The target is a CdiI immunity protein domain-containing protein from Oceanospirillum.

Target sequence: MMYADLIDEVDFKELLISFGAPVSASNNLKECQQLVSDWLKTSPDMRKSVADGFNALEDSGNTLLPEIHDFIRDVLAESH

Starting nanobody, numbered sequentially along the chain: QVQLVESGGGLVQAGGSLRLSCAASGRTDDIFIMGWFRQAPGKERDIVAAIVASDDSIYYADSVKGRFTISRDNAKNTVYLQMNSLKPEDTAVYYCNAVILSSGSGPNLVSWGQGTQVTVSS

In silico complex, binder last:
Amino acid sequence: MMYADLIDEVDFKELLISFGAPVSASNNLKECQQLVSDWLKTSPDMRKSVADGFNALEDSGNTLLPEIHDFIRDVLAESH
Amino acid sequence: QVQLVESGGGLVQAGGSLRLSCAASGRTDDIFIMGWFRQAPGKERDIVAAIVASDDSIYYADSVKGRFTISRDNAKNTVYLQMNSLKPEDTAVYYCNAVILSSGSGPNLVSWGQGTQVTVSS
């Protein structure tokens, strides 16, 4: 697998923004994780959509950075 | 790939209404979410509304709830933003986007339109 299929931090942040998460390009992943977790506590209508999107990303065949896998795992665990 | 074209922007007085359209073409069957975003001068791009393709679940930013309505056509290739009770604070370039998360999509997960200007004068 070549790095041309890699989802990096910039790509992932753009996806989070597109889901409606209150994050920006200037936030690091640790800040993004806290912002997303807090947002999902107050936006229950978006919980399913975000979970479905994260699962679809994991199933897409793209290579994700390990910290992105960790982000997804931790956020999904918190939303239950 | 998905191409997005916004239209419907313009100049309107406070209290007025506008309807934005976003026409999607290309691989539209693979769209996961479509949304509207806006960017005012000197600010970051903020979500306005989003609609999930599979079940029409809808999200609105608090600042537009009750004033703006997102919808889509029966073919699900065009998304609309009805903007009522417009305020000067709504002045921005409005962008449509689409997220694709199908297998084999590669790193181009998000497509953006070129934007349409909305200006609300007092």

All structures and binding outcomes here are computed predictions, not laboratory measurements.

The first variant is D29F+L109S. In the nanobody, D29 in CDR1 has no steady contact, while L109 in CDR3 packs against target I7. It ranks far lower than the starting design, our initial baseline. No reliable pose emerges. Losing leucine's hydrophobic surface could be responsible, though F29 may contribute.

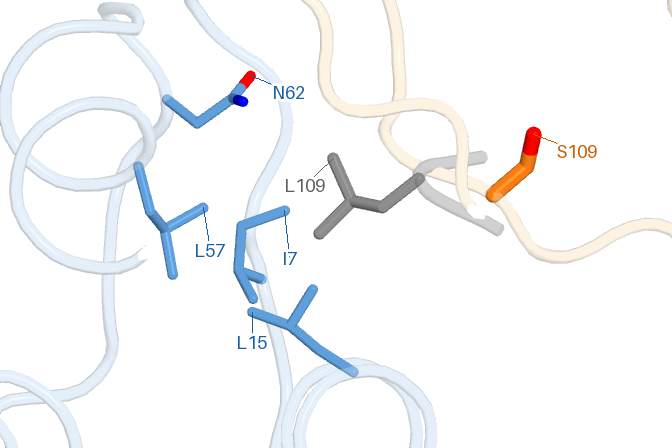
L109S near target I7, L15 and L57, with the old side chain gray, the new one orange and target residues blue. Throughout, dashed lines are the polar contacts of just the one model drawn; only those that persist from model to model count as bonds in the text.

L101N+G106S+L109F alters CDR3, where L101 rests on target L15, G53 and A56, G106's backbone hydrogen-bonds to target N62, and L109 meets target I7. This is a much poorer predicted binder, with no convincing docked structure. Polar asparagine may suit that nonpolar patch badly, or phenylalanine may crowd its neighbors.

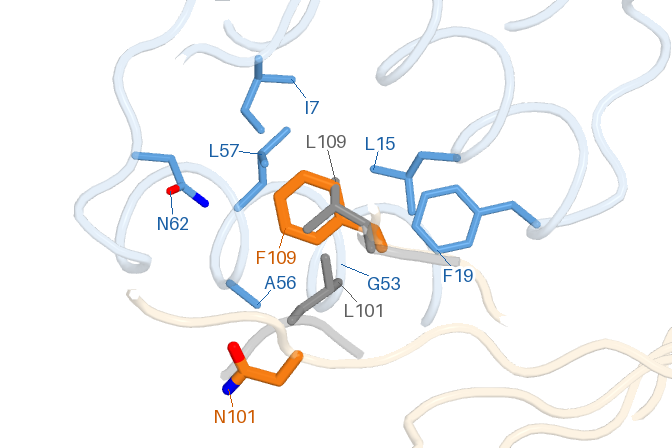
L109F and L101N among target I7, L15, A56 and L57.

S102H+P107Y replaces CDR3 residues that only graze the target, S102 at S60 and P107 at A4, L6, I7 and D11. The variant ranks lower. H102's backbone bonds to target N62 and binder S103 packs on target S60, but Y107 merely brushes target D5. Binder L101 loses target L15 and G106 loses its bond, suggesting the loop shifts.

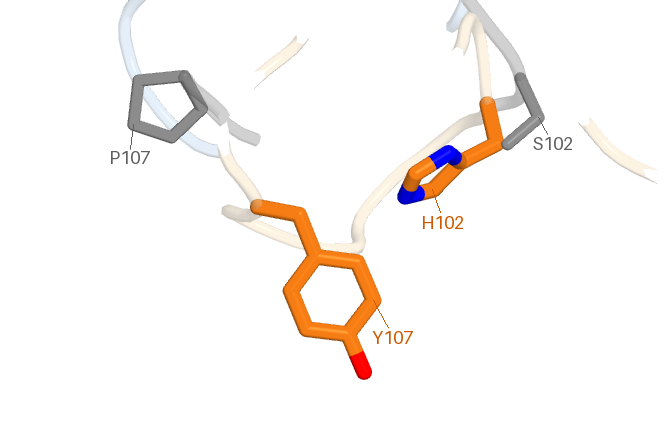
P107Y and S102H, with the old binder laid onto the new pose.

In Y59L+N97D+L109I, the outgoing Y59 (CDR2) packs against target W39 and M46, N97 (CDR3) hydrogen-bonds to target S18, and L109 touches target I7. The ranking is about level, so the baseline stays. L59 retains only M46, D97 keeps the bond, and I109 reaches both I7 and L15, while binder V110 slips off S18. Isoleucine seems an acceptable substitute at 109.

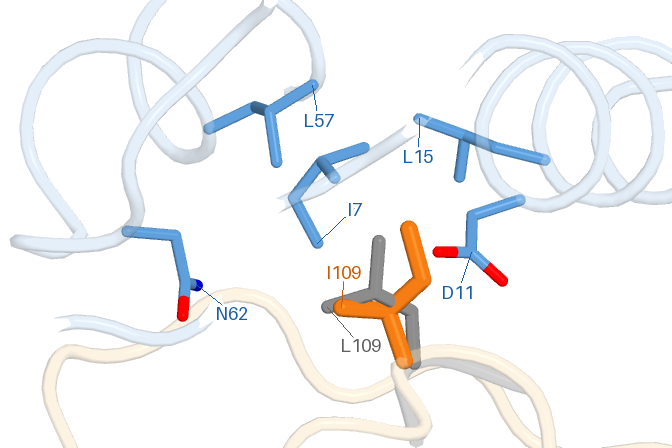
L109I beside target I7, L15 and L57.

F32N+S102K+S105R removes a CDR1 ring lying on target F19, D52 and G53, plus two serines that skim target S60 and N62. It ranks far below the baseline. N32 hardly reaches target A56, the new basic residues make only glancing contacts, and G106's bond to target N62 disappears. The lost aromatic packing is a plausible cause, though not an isolated one.

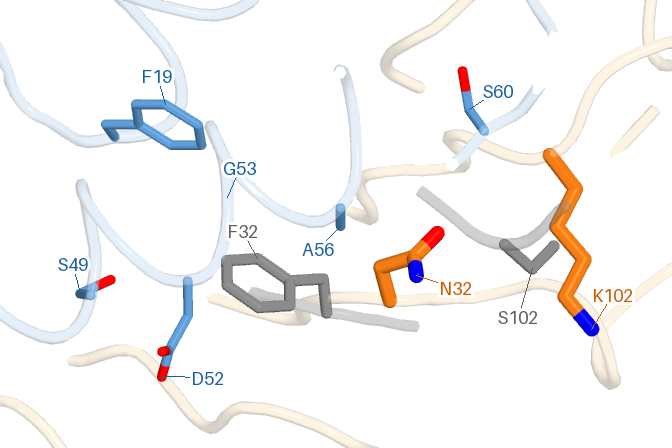
F32N and S102K with target F19, D52, G53 and S60.

V52I+P107S involves light contacts: V52 in CDR2 with target S49, and P107 with target A4, L6, I7 and D11. Predicted binding is essentially unchanged, and neither change is kept. Both replacements stay peripheral, which may explain the tolerance. Binder Y59 picks up target G20 as V110 lets go of target S18.

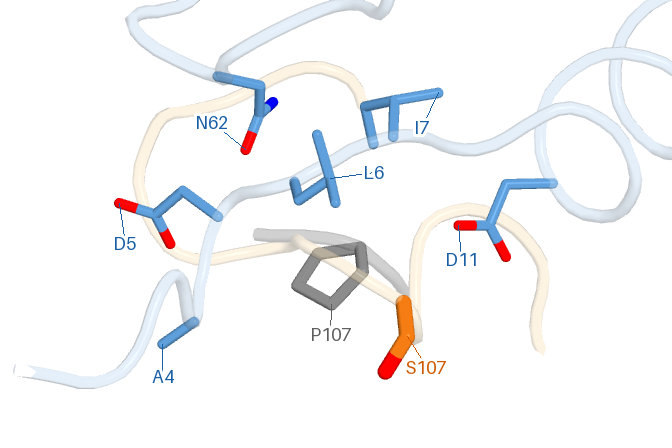
P107S near target L6, I7 and D11.

Next is I33T+N97T+V110F. I33 in CDR1 packs against target F19, N97 bonds to target S18, and V110 in CDR3 lies against target E14 and S18. The result is a far poorer predicted binder. Without a trustworthy pose, I can only suggest that changing three contacts along one target helix spoils the fit.

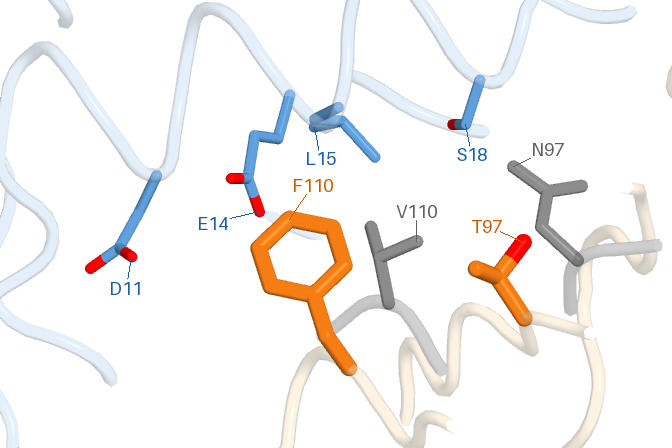
V110F and N97T facing target E14, L15 and S18.

I33R+V110D puts charges where I33 meets target F19 and V110 meets target E14 and S18. It ranks higher and becomes the baseline. R33 still packs on F19 and adds hydrogen bonds to target S49 and the backbone of S18 and F19. D110 bonds to S18, despite sitting near the like-charged E14. Binder K65 gains a salt bridge to target D45, while F32 loses target F19 and W112 its bond to target E14. Arginine probably suits this helix end, where backbone carbonyls can accept hydrogen bonds, but the two changes share the credit.

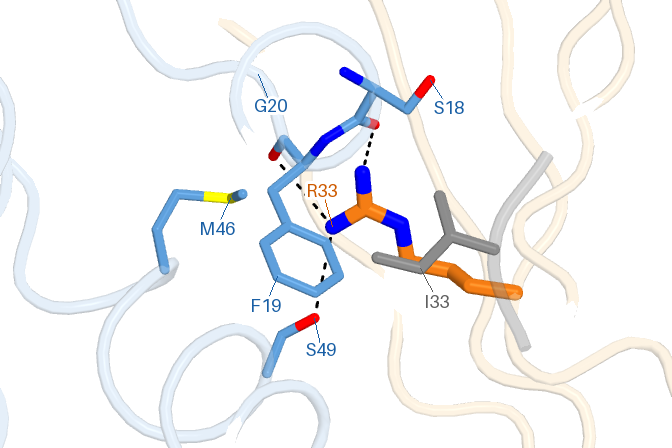
I33R beside target S18, F19, G20 and S49.

F32L+L101K+G104E+P107W changes F32, now on target D52 and G53, and L101, on target L15, G53, A56 and L57. G104 and P107 only brush the target, around N62 and I7 respectively. The variant ranks much lower and finds no dependable pose. Burying lysine in a nonpolar patch would be costly, although any of these changes could contribute.

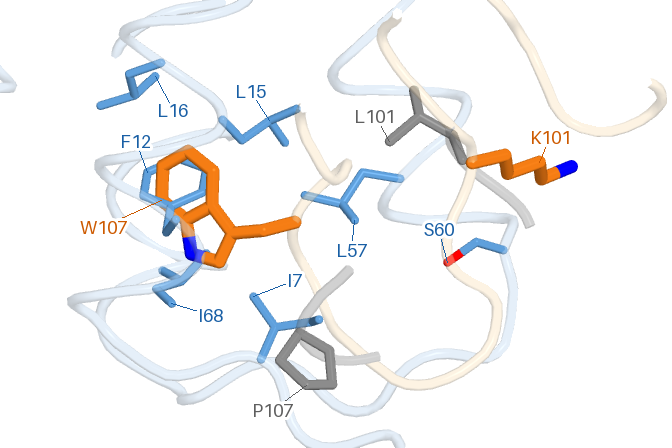
P107W and L101K near target I7, L15 and L57, with the variant laid onto the earlier design's pose.

With Y59R+S102T+P107G, the original Y59 packs against target D45 and M46, S102 skims target S60 and N62, and P107 skims target A4, I7 and D11. This one falls far down the ranking. R59 keeps only M46, forming no salt bridge with D45, and binder N97 loses its bond to target S18. T102 and G107 remain marginal. Glycine might loosen CDR3, but the contacts hardly explain so large a drop.

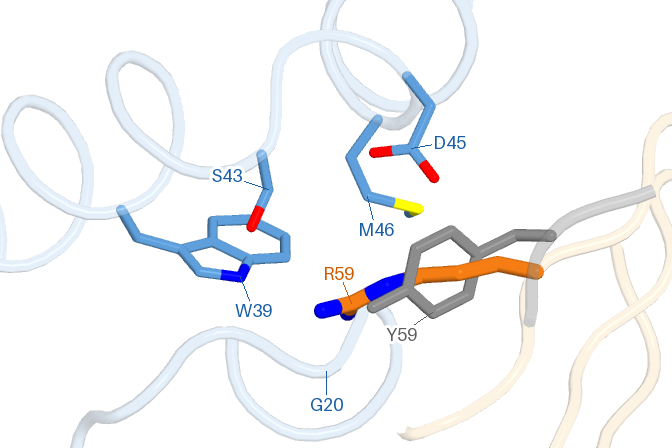
Y59R near target W39, D45 and M46.

F32H+R33Q+V99I+S103R starts from F32 on target D52 and G53, and R33 bonded to target S18, F19 and S49. In CDR3, V99 packs on target S18 and F19, and S103 shares a backbone hydrogen bond with target S60. It is a better predicted binder, and all four changes carry forward. H32 adds F19 packing and bonds to S49, Q33 still bonds to F19's backbone and S49, and I99 extends to target L15. R103 makes little contact, while the K65 salt bridge and L101's contact with L15 vanish. The added packing and hydrogen bonds may outweigh those losses.

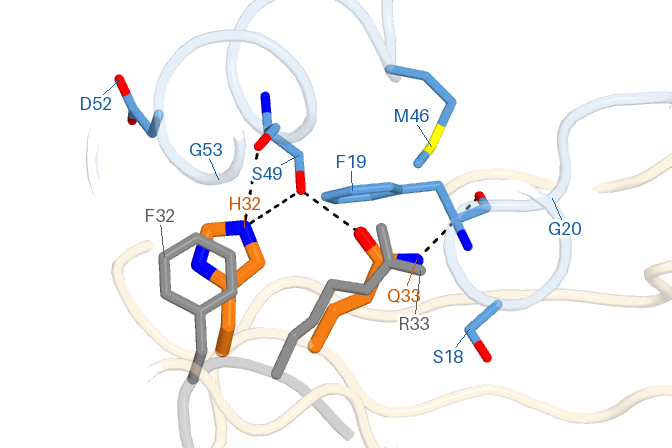
F32H and R33Q around target F19, S49, D52 and G53.

In I58F+G106R+D110N, I58 (CDR2) and G106 scarcely touch target D45 and N62 respectively, while D110 bonds to target S18 beside E14. It ranks about the same, leaving the baseline in place. F58 stays peripheral, R106 forms a salt bridge with target D11 and bonds to L6's backbone, and N110 bonds to S18 and E14's backbone without the charge conflict. These attractive contacts bring no net gain, perhaps because exposed polar groups already interact well with water.

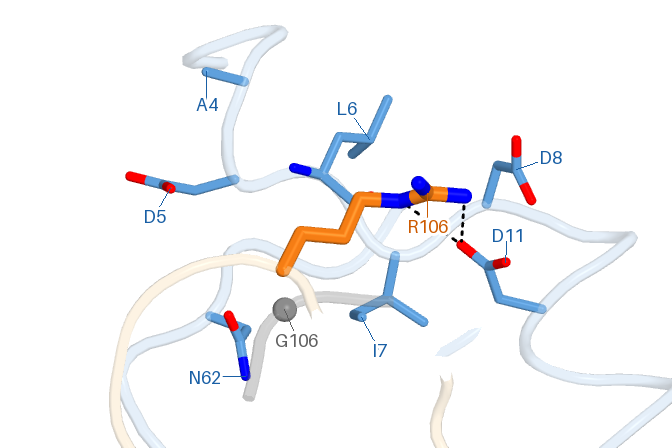
G106R near target L6 and D11.

L101K+L109Y swaps L101, currently on target G53, and L109, on target I7, L15 and L57. It is a far poorer predicted binder. No pose is credible, which fits the idea that this patch prefers aliphatic side chains to a charge or a bulky ring.

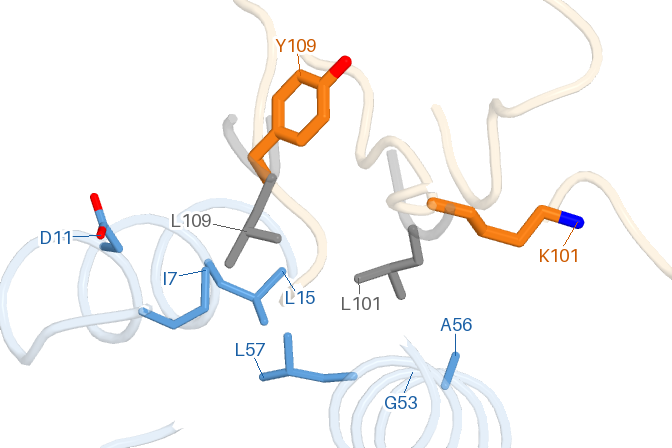
L109Y and L101K by target I7, L15, G53 and L57, with the variant laid onto the earlier design's pose.

H32F+Q33R+L101I restores two earlier residues and alters a leucine touching target G53. H32 packs on target F19, D52 and G53, Q33 bonds to F19's backbone, and both bond to target S49. The variant ranks higher and takes over as the baseline. F32 keeps the packing, R33 lies on F19 and bonds to the S18 and F19 backbone, and I101 covers target G53, A56 and L57. Binder Y59 and W112 add packing on target D45 and S18 respectively. Broader packing probably compensates for the lost S49 bonds.

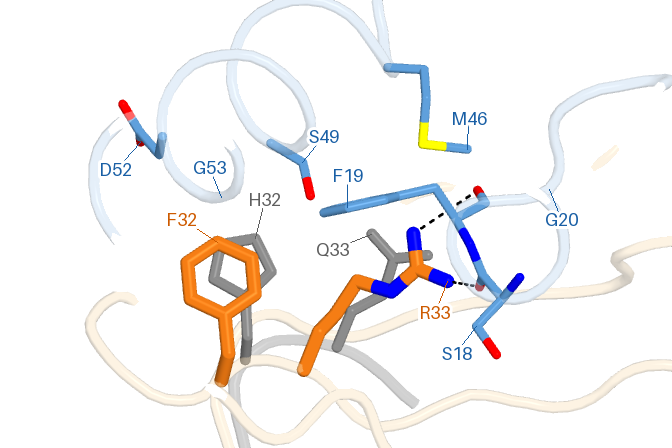
H32F and Q33R beside target S18, F19, S49 and G53.

I99Y+R103S replaces I99, nestled against target L15, S18 and F19, and R103, which only brushes target S60 and N62. It ranks far lower, without a reliable pose. Earlier baselines tolerate S103, so the likelier cause is that tyrosine is too large for position 99.

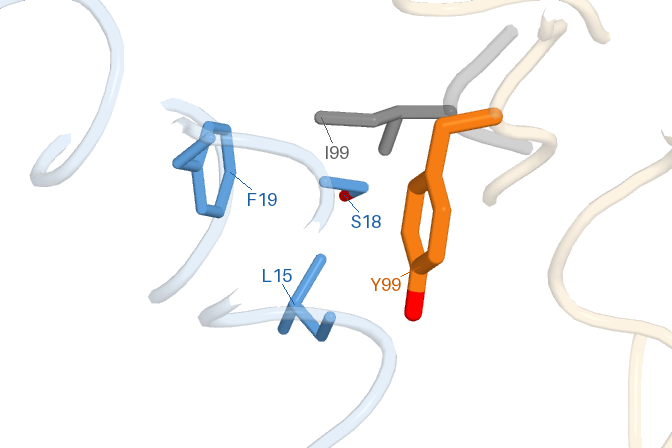
I99Y against target L15, S18 and F19.

R33Q+I99V+P107V changes R33, bonded to the backbone of target S18 and F19, I99, on target L15, S18 and F19, and P107, grazing target A4, L6 and D11. This is a much poorer predicted binder. Q33 preserves arginine's contacts and V107 packs on target D5, I7 and D11, but V99 loses L15 and binder W112 loses S18. Q33 and V99 each appear in earlier baselines, so their combination or the loss of proline's rigidity may matter; the contacts leave it unsettled.

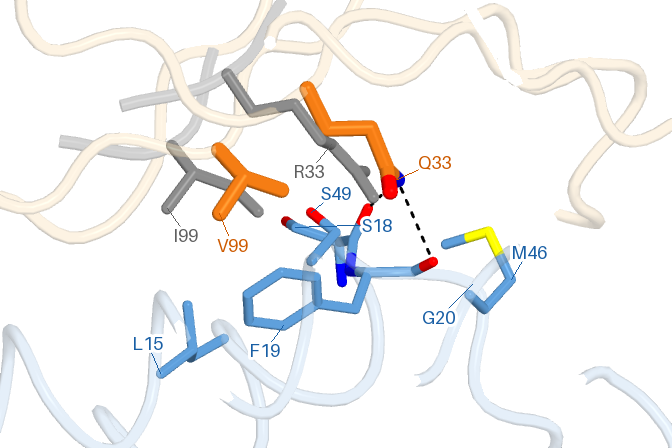
R33Q and I99V near target L15, S18 and F19.

The best design is the baseline reached with H32F+Q33R+L101I. It differs from the start by I33R+V99I+L101I+S103R+V110D and ranks far higher, with a confidently predicted interface.

Final sequence: QVQLVESGGGLVQAGGSLRLSCAASGRTDDIFRMGWFRQAPGKERDIVAAIVASDDSIYYADSVKGRFTISRDNAKNTVYLQMNSLKPEDTAVYYCNAIIISRGSGPNLDSWGQGTQVTVSS

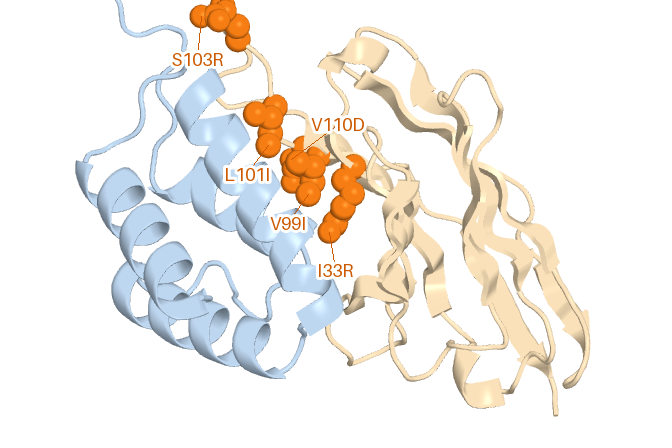
The final complex, with the target pale blue, the binder pale orange and side chains that differ from the start as orange spheres.

For this target, the predictions favor aliphatic side chains at binder positions 99, 101 and 109, covering target I7, L15, F19, A56 and L57. They favor a ring at 32 over target F19, D52 and G53, and a long hydrogen-bond donor at 33 for the S18 and F19 backbone. Polar residues at 97 and 110 suit target S18. Around this core, the final model places binder Y59 on target D45 and M46, pairs binder D55 and K65 with target K48 and D45, and bonds the CDR3 backbone to target N62.

The predictions argue against aromatics at 99, 109 or 110, polar residues at 101 or 109, and removing the ring at 32. P107 also seems worth keeping, since only the variant with serine there holds level. Every variant combines changes, so these preferences are inferences from the overall pattern.